The target was the DUF7668 domain-containing protein from an unclassified Ruminococcus.

Target sequence: MTEQEAKDLAEPIIKEIVNCMADRRYDLIPDSIGFQAEGITIEDFKEWAEDYLTDNELSHYDRYGVPIDFQPQYDKSLYHQFWVDFDKSGTSFEACYDLSTDGKLNDLTLITEFVLHEDGIKVYIVDLHVM

Starting minibinder sequence: PRRYSKSEIERKEAAIRSLLQELLEKLRENFPDDAEELEEVFENGSPEEVLELLERIIEEIEDEDPRLARFVKFFKRKFLQFYYNYILPELQ

Computed backbone of the complex, before any changes:
Amino acid sequence: MTEQEAKDLAEPIIKEIVNCMADRRYDLIPDSIGFQAEGITIEDFKEWAEDYLTDNELSHYDRYGVPIDFQPQYDKSLYHQFWVDFDKSGTSFEACYDLSTDGKLNDLTLITEFVLHEDGIKVYIVDLHVM
Amino acid sequence: PRRYSKSEIERKEAAIRSLLQELLEKLRENFPDDAEELEEVFENGSPEEVLELLERIIEEIEDEDPRLARFVKFFKRKFLQFYYNYILPELQ
Repeated sequence: MTEQEAKDLAEPIIKEIVNCMADRRYDLIPDSIGFQAEGITIEDFKEWAEDYLTDNELSHYDRYGVPIDFQPQYDKSLYHQFWVDFDKSGTSFEACYDLSTDGKLNDLTLITEFVLHEDGIKVYIVDLHVM
Repeated sequence: PRRYSKSEIERKEAAIRSLLQELLEKLRENFPDDAEELEEVFENGSPEEVLELLERIIEEIEDEDPRLARFVKFFKRKFLQFYYNYILPELQ
């Protein structure tokens, strides 16, 4: 699987999660998406996401794809808001998206994992990671 | 061209330092020499030396602890963004 193939596979799923966060409709995140840590529920994820907003005096998450307002001298070749990292074994990859508020990065990153099986792909939310 | 405010740069620096401490904590469990070297190079070295060290750590540990290697890659990406977007413009 190429990097572009992984991005094409992951992007609609990332978009759906991010848009659910933006709309405050965590209940619409598909049940087929698991959580890497055992015992974590969608209610735990919601609490995490909403606590981050409160703790950092942010009002909301932007929808997927809202342009980031960079300074003019910023080298965009050094920044990818959405990226993938393959496992060396080739059996999984992480797909990551930097979240934003009002077009500014809010220092929270959505991390997901795609595990490749012979009979399909399993998707897990790994973390909402600060920075 | 506009620049980030001093307070915004300070907040980003604090965030990258917090992320560094998380990485050092994870490395210390099974790769303490790497953690010690990273801590020293981060404080005393150039940004290029930090990036080179991160690449060597990734290569060294990837087979043994691939999840930690992914986290080192994550840190490397955030450090690169921090340096080239927030620090380098202020030095010029």

All structures and binding outcomes described here were predicted by computer, and none was measured in an experiment.

## Variant 1: positions 22 and 78

Changing the starting binder from E to D at position 22 and K to R at position 78 was predicted to be harmful, so the start remained the reference.

In helix 1, E22 had hydrogen-bonded to target H129. In helix 4, K78 had formed a salt bridge with target D98 and hydrogen bonds to target T109 and the M131 backbone. Both substitutions preserved charge, but such networks also depend on reach and shape. The variant could not be placed reliably, leaving the cause uncertain.

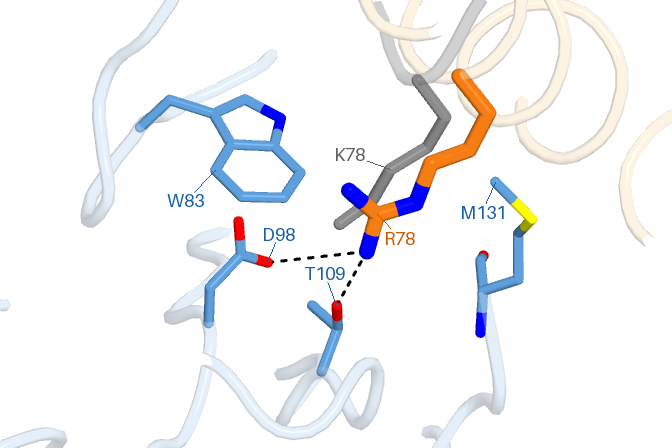
K to R at position 78 near target D98, T109 and M131, with the old side chain gray, the new one orange and target residues blue. The close-ups each come from a single predicted structure, whose polar contacts are dashed; the text follows the consensus of the predictions, so the two can differ.

## Variant 2: positions 62 and 77

E to Q at position 62, with R to W at position 77, gave a predicted loss and was dropped.

In helix 3, Q62 still touched target K88. In helix 4, W77 kept the arginine's contact with target W83 and added target H80, but binder F74 lost target M131. The bulky ring may have disturbed nearby packing, or removing the charge beside target K88 may have mattered.

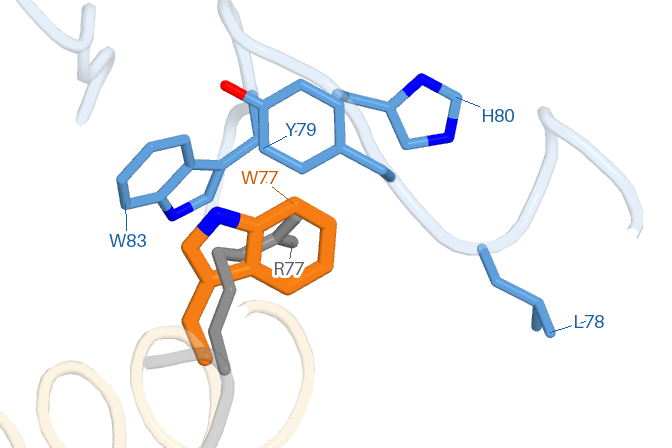
R to W at position 77, with target H80 and W83.

## Variant 3: positions 4 and 70

The variant with Y to L at position 4 and R to F at position 70 was expected to be a stronger binder and became the reference.

Loop position 4 only grazed the target with either residue. In helix 4, R70 had hydrogen-bonded to target S92 and paired with target E113. The new phenylalanine instead lay against target D85, E94, C96 and I111, and binder K73 gained a salt bridge with target D85. Covering this partly nonpolar strand surface plausibly outweighed the lost polar bonds, although neither substitution was tested alone.

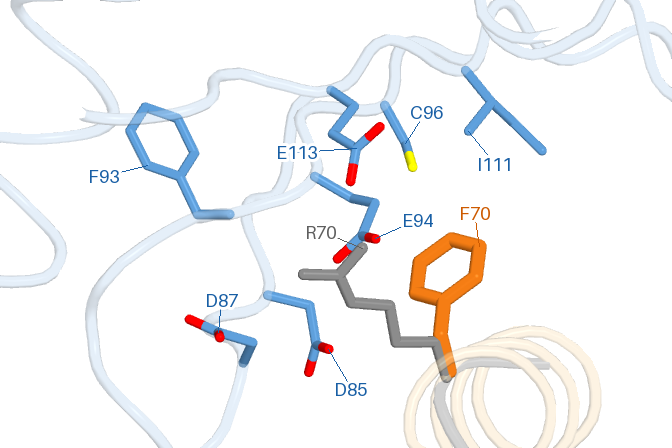
R to F at position 70, with target D85, E94, C96, I111 and E113.

## Variant 4: positions 12 and 78

Substituting K to L at position 12 and K to M at position 78 produced a large predicted loss, and the reference stood.

K12 in helix 1 had paired with target D107, and K78 with target D98. Neither replacement could form a salt bridge, and no dependable binding arrangement emerged. Together with variant 1, this suggested that position 78 needs both the charge and the shape of lysine, though each variant carried a second change.

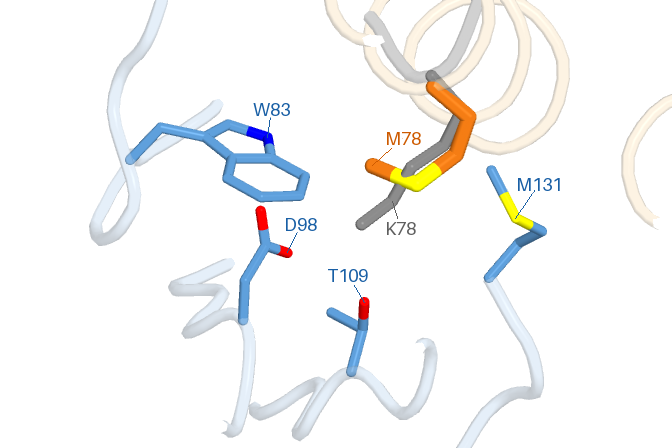
K to M at position 78, laid onto the earlier design's pose, with target D98, T109 and M131.

## Variant 5: positions 4 and 71

L to A at position 4 and F to I at position 71 were together expected to reduce affinity and were not kept.

Position 4 still only brushed target Q71. In helix 4, F71 had rested against target H129, whereas isoleucine made no lasting contact. The shorter, branched side chain probably could not reach the histidine.

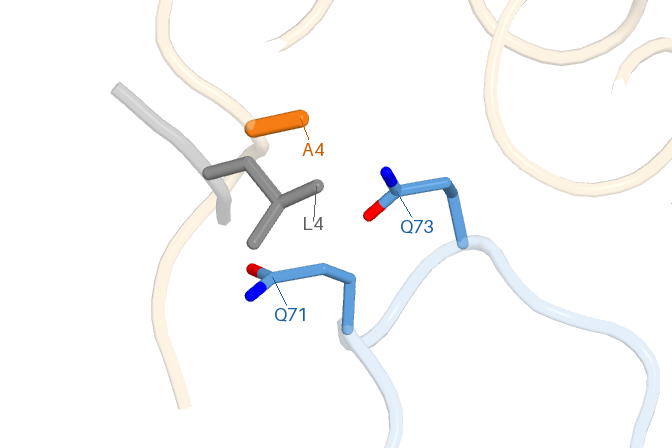
L to A at position 4, with target Q71 and Q73.

## Variant 6: positions 1 and 81

P to S at position 1, combined with Q to M at position 81, was predicted to be advantageous, making this the new reference.

The binder's first residue lost its contact with target P72. In helix 4, M81 gave up the glutamine's hydrogen bond to target D98, kept target Y79 and added target F70. Flexible, nonpolar methionine seemed well suited to these aromatic neighbors. Binder L80 also reached target Y74, and binder N85 hydrogen-bonded to the target Q71 backbone, while a few other contacts lapsed.

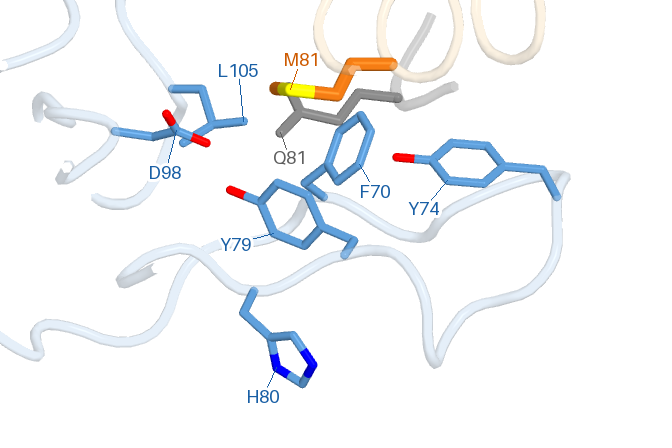
Q to M at position 81, with target F70, Y79 and D98.

## Variant 7: positions 19 and 55

A predicted gain followed L to F at position 19 and E to D at position 55, and both entered the reference.

In helix 1, L19 had only skimmed target H129 and M131, while F19 settled against H129. Binder Y84 also picked up target Q73. Position 55 in helix 3 had no stable target contact before or after, so the meeting of the phenylalanine and histidine rings was the likelier explanation.

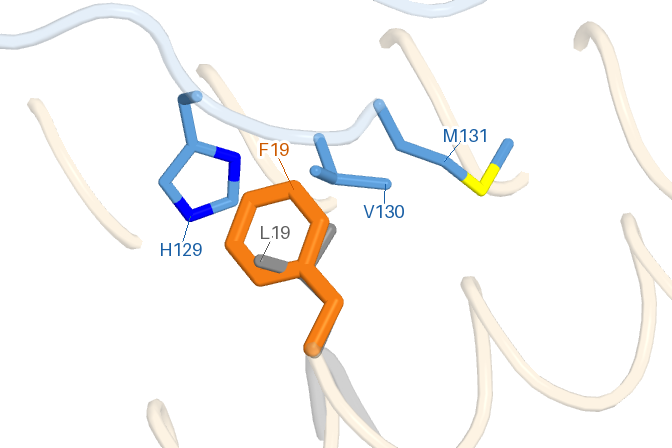
L to F at position 19, with target H129 and M131.

## Variant 8: positions 11 and 70

R to Q at position 11, with F to K at position 70, was predicted to be very damaging and was discarded.

Position 11 in helix 1 lost only a glancing contact with target N56. Binder K70 touched target D85 and D87 but abandoned the phenylalanine's contacts with target W83, E94, C96 and I111. Binder K73 also lost its salt bridge. As in variant 3, this site appeared to favor a ring over a positive charge, despite the surrounding acids.

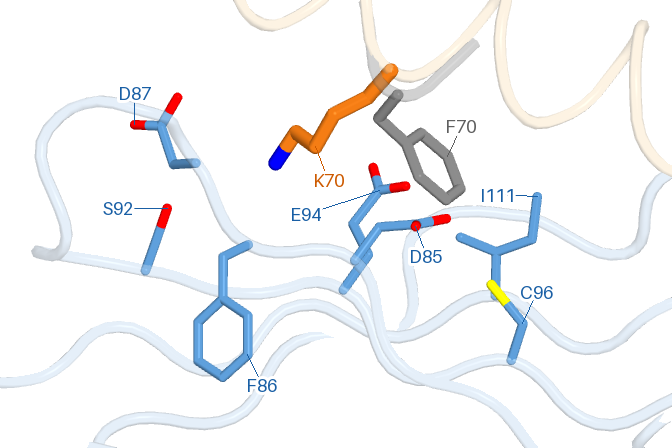
F to K at position 70, with target D85, D87, E94, C96 and I111.

## Variant 9: positions 8 and 74

With E to D at position 8 and F to H at position 74, the design was expected to be a weaker binder and was set aside.

Position 8 in helix 1 stayed clear of the target. In helix 4, F74 had nestled among target W83, T109, I111, H129 and M131. Histidine kept most of these contacts but traded packing against M131 for a hydrogen bond to its backbone. That bond probably did not repay burying a polar ring in largely hydrophobic surroundings.

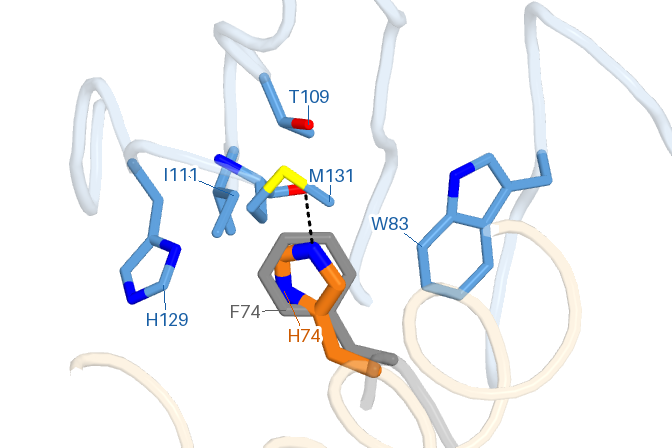
F to H at position 74, with target W83, T109, I111, H129 and M131.

## Variant 10: positions 8 and 80

The pair E to G at position 8 and L to Q at position 80 was predicted to be harmful, leaving the reference unchanged.

Position 8 again made no lasting contact, although glycine can destabilize a helix. In helix 4, L80 had leaned on target Y74 and L78, and polar glutamine held neither. A new salt bridge from binder R77 to target D98 apparently did not compensate.

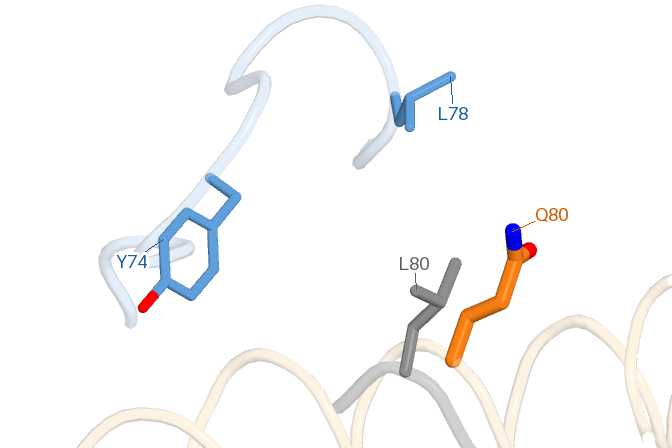
L to Q at position 80, with target Y74 and L78.

## Variant 11: positions 62 and 84

E to Y at position 62 and Y to V at position 84 were expected to reduce affinity sharply, and neither was retained.

Y62 touched target D87 but gave up the glutamate's salt bridge with target K88. In helix 4, Y84 had covered target Q73 and Y74, whereas the smaller valine scarcely reached Q73. Either loss could have contributed. As in variant 2, neutralizing position 62 accompanied a predicted decline.

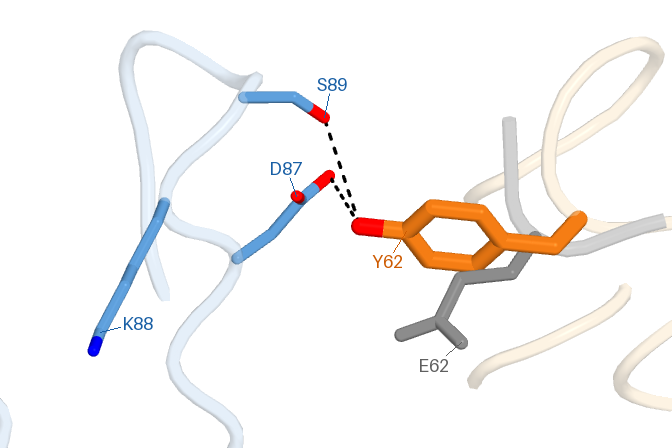
E to Y at position 62, with target D87 and K88.

## Variant 12: positions 1 and 77

A large predicted loss came from S to D at position 1 with R to F at position 77, so the reference stayed.

Position 1 lost a faint contact with target D69, which an aspartate might repel. F77 touched target W83, as arginine had. Farther along helix 4, Y84 and N85 lost contacts with the target loop around Q71 and Q73, but which substitution loosened them was unclear.

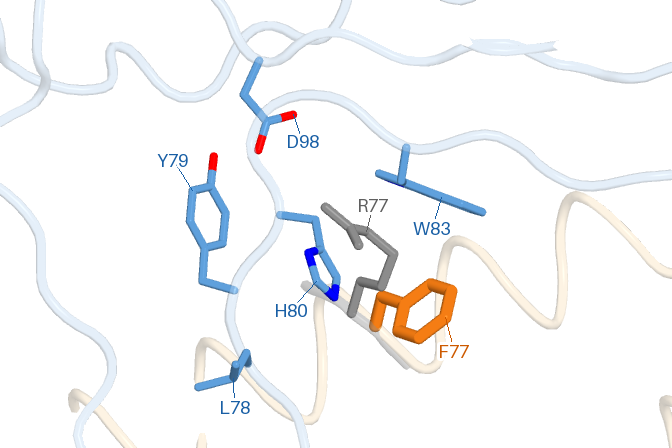
R to F at position 77, with target Y79, H80 and W83.

## Variant 13: positions 12 and 77

Introducing K to N at position 12 and R to N at position 77 was predicted to be severely damaging, and the variant was dropped.

N12 lost the salt bridge with target D107, and binder A15, I16 and F19 lost their hold on target M131 and H129. This suggested that K12 helped anchor helix 1, in keeping with variant 4. Meanwhile, N77 left target W83 for target Y79 and the H80 backbone, which may have added to the cost.

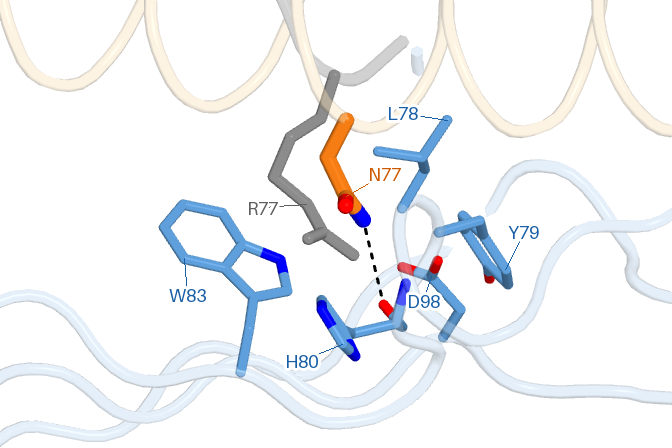
R to N at position 77, with target Y79, H80 and W83.

## Variant 14: positions 19 and 85

F to L at position 19, alongside N to F at position 85, was expected to give a much weaker binder and was not adopted.

Position 19 shifted from target H129 to M131. In helix 4, N85 had hydrogen-bonded to the backbone of target Q71 and Q73. Phenylalanine touched target F70 and Y74, but its ring could not replace those bonds. This exposed loop backbone seemed to need a polar partner.

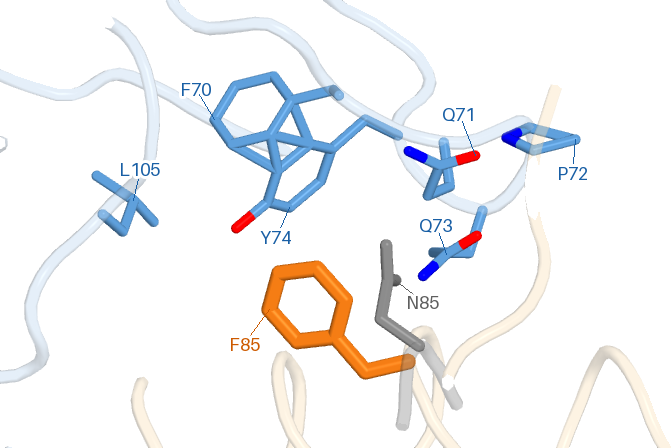
N to F at position 85, with target F70, Q71, Q73 and Y74.

## Variant 15: positions 4 and 19

Reverting L to Y at position 4 and F to L at position 19 was predicted to be harmful, so the reference kept both its residues.

Position 4 had no steady target contact either way, while L19 again exchanged target H129 for M131. This supported a preference for the ring at position 19. The steeper predicted loss in variant 14, which shared this substitution, hinted that replacing binder N85 carried its own cost.

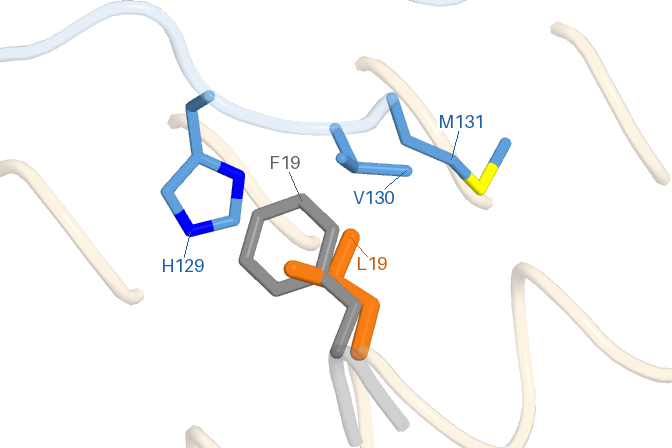
F to L at position 19, with target H129 and M131.

## Variant 16: positions 4 and 86

L to I at position 4 plus Y to R at position 86 brought a predicted loss and was not carried forward.

Position 4 remained off the target, and position 86 in helix 4 only brushed target F70 with either side chain. Binder Y84 lost target Q73, and binder N85 lost a backbone hydrogen bond. The substituted residues' own contacts did not explain the result.

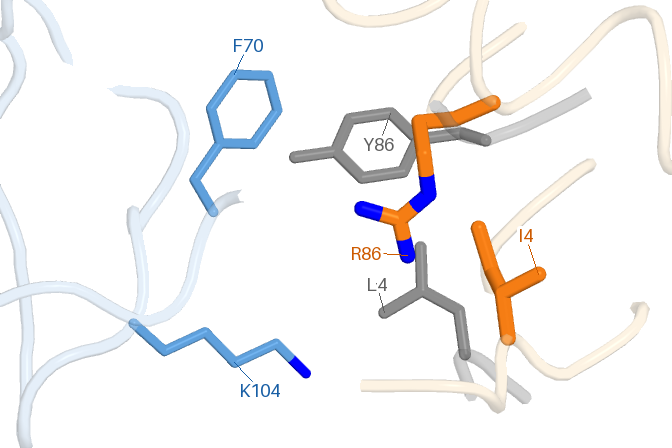
Y to R at position 86 and L to I at position 4, with target F70 and K104.

## Variant 17: positions 22 and 80

Together, E to P at position 22 and L to R at position 80 were predicted to be highly damaging, and the reference held.

Proline removed the hydrogen bond to target H129 and may have distorted helix 1. R80 lost target Y74 and hardly reached target L78. As with glutamine in variant 10, a polar side chain seemed a poor match for this hydrophobic patch.

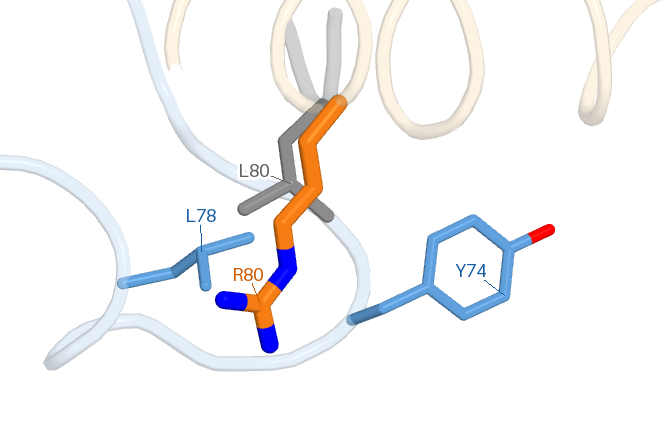
L to R at position 80, with target Y74 and L78.

## Variant 18: positions 67 and 77

R to K at position 67 with R to Q at position 77 was predicted to be tolerated, but offered no clear gain and did not replace the reference.

In helix 4, K67 preserved the salt bridge with target E113, and Q77 still lay against target W83. Position 77 therefore seemed not to need a charge. Glutamine, like arginine, has a flexible, unbranched stem that could rest against the tryptophan.

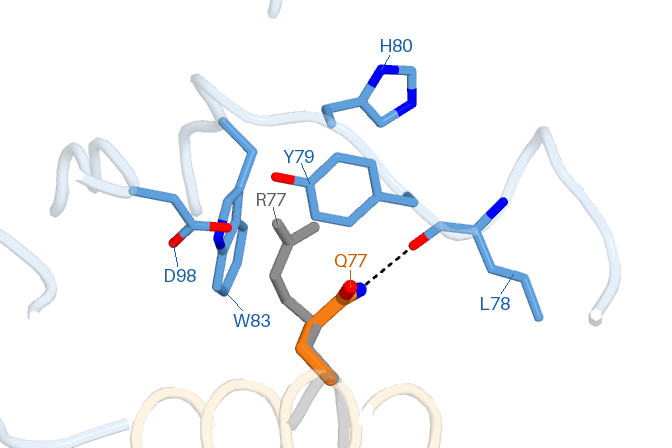
R to Q at position 77, with target Y79, H80 and W83.

## Variant 19: positions 2 and 77

R to P at position 2 and R to V at position 77 were expected to reduce affinity and were left out.

In the opening loop, P2 gained only a light contact with target D69. V77 kept target W83, but binder F74, L80 and Y84 each lost a contact. Valine favors helices less than arginine or glutamine does and may have unsettled helix 4, though the proline could also have contributed.

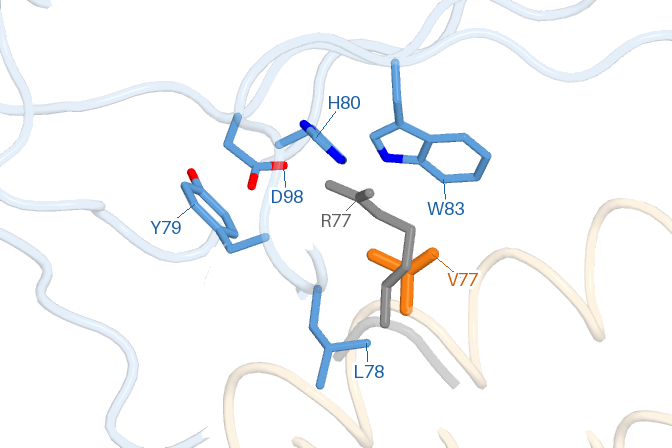
R to V at position 77, with target Y79, H80 and W83.

## The overall best design

Variant 7 was the best design, with a confidently modelled interface and a large predicted gain over the start. It carried P to S at position 1, Y to L at position 4, L to F at position 19, E to D at position 55, R to F at position 70 and Q to M at position 81.

Final sequence: SRRLSKSEIERKEAAIRSFLQELLEKLRENFPDDAEELEEVFENGSPEEVLELLDRIIEEIEDEDPRLAFFVKFFKRKFLMFYYNYILPELQ

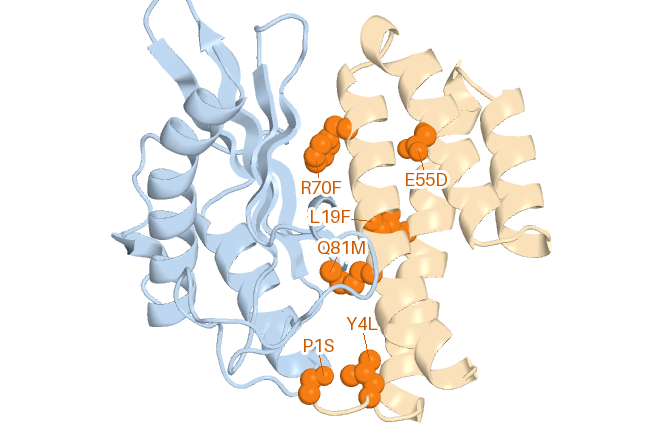
The final complex, with the target pale blue, the binder pale orange and side chains that differ from the start as orange spheres.

## What the predictions favored

Helix 4 carried most of the interface. The predictions favored phenylalanine at binder positions 70 and 74, over the target strand surface around W83 and I111. They also favored nonpolar L80 and M81 and aromatic Y84 against the target's F70 to Y79 stretch. Helix 1 added A15 and I16 against target M131, and an aromatic residue at position 19 against target H129.

The favored polar residues had specific partners. Binder K12, K73 and K78 paired with target D107, D85 and D98, respectively. Binder E62 paired with target K88, and either arginine or lysine at position 67 with target E113. Binder E22 hydrogen-bonded to target H129, and binder N85 to the target loop backbone. Position 77 fared best with arginine or glutamine.

The predictions argued against polar residues at binder positions 70, 74 and 80, shrinking 19, 71 or 84, neutralizing 12 or 62, and replacing E22, K78 or N85. They also disfavored aromatic or short side chains at 77, and glycine or proline within the helices. Because substitutions always came in pairs, each of these preferences remained an inference.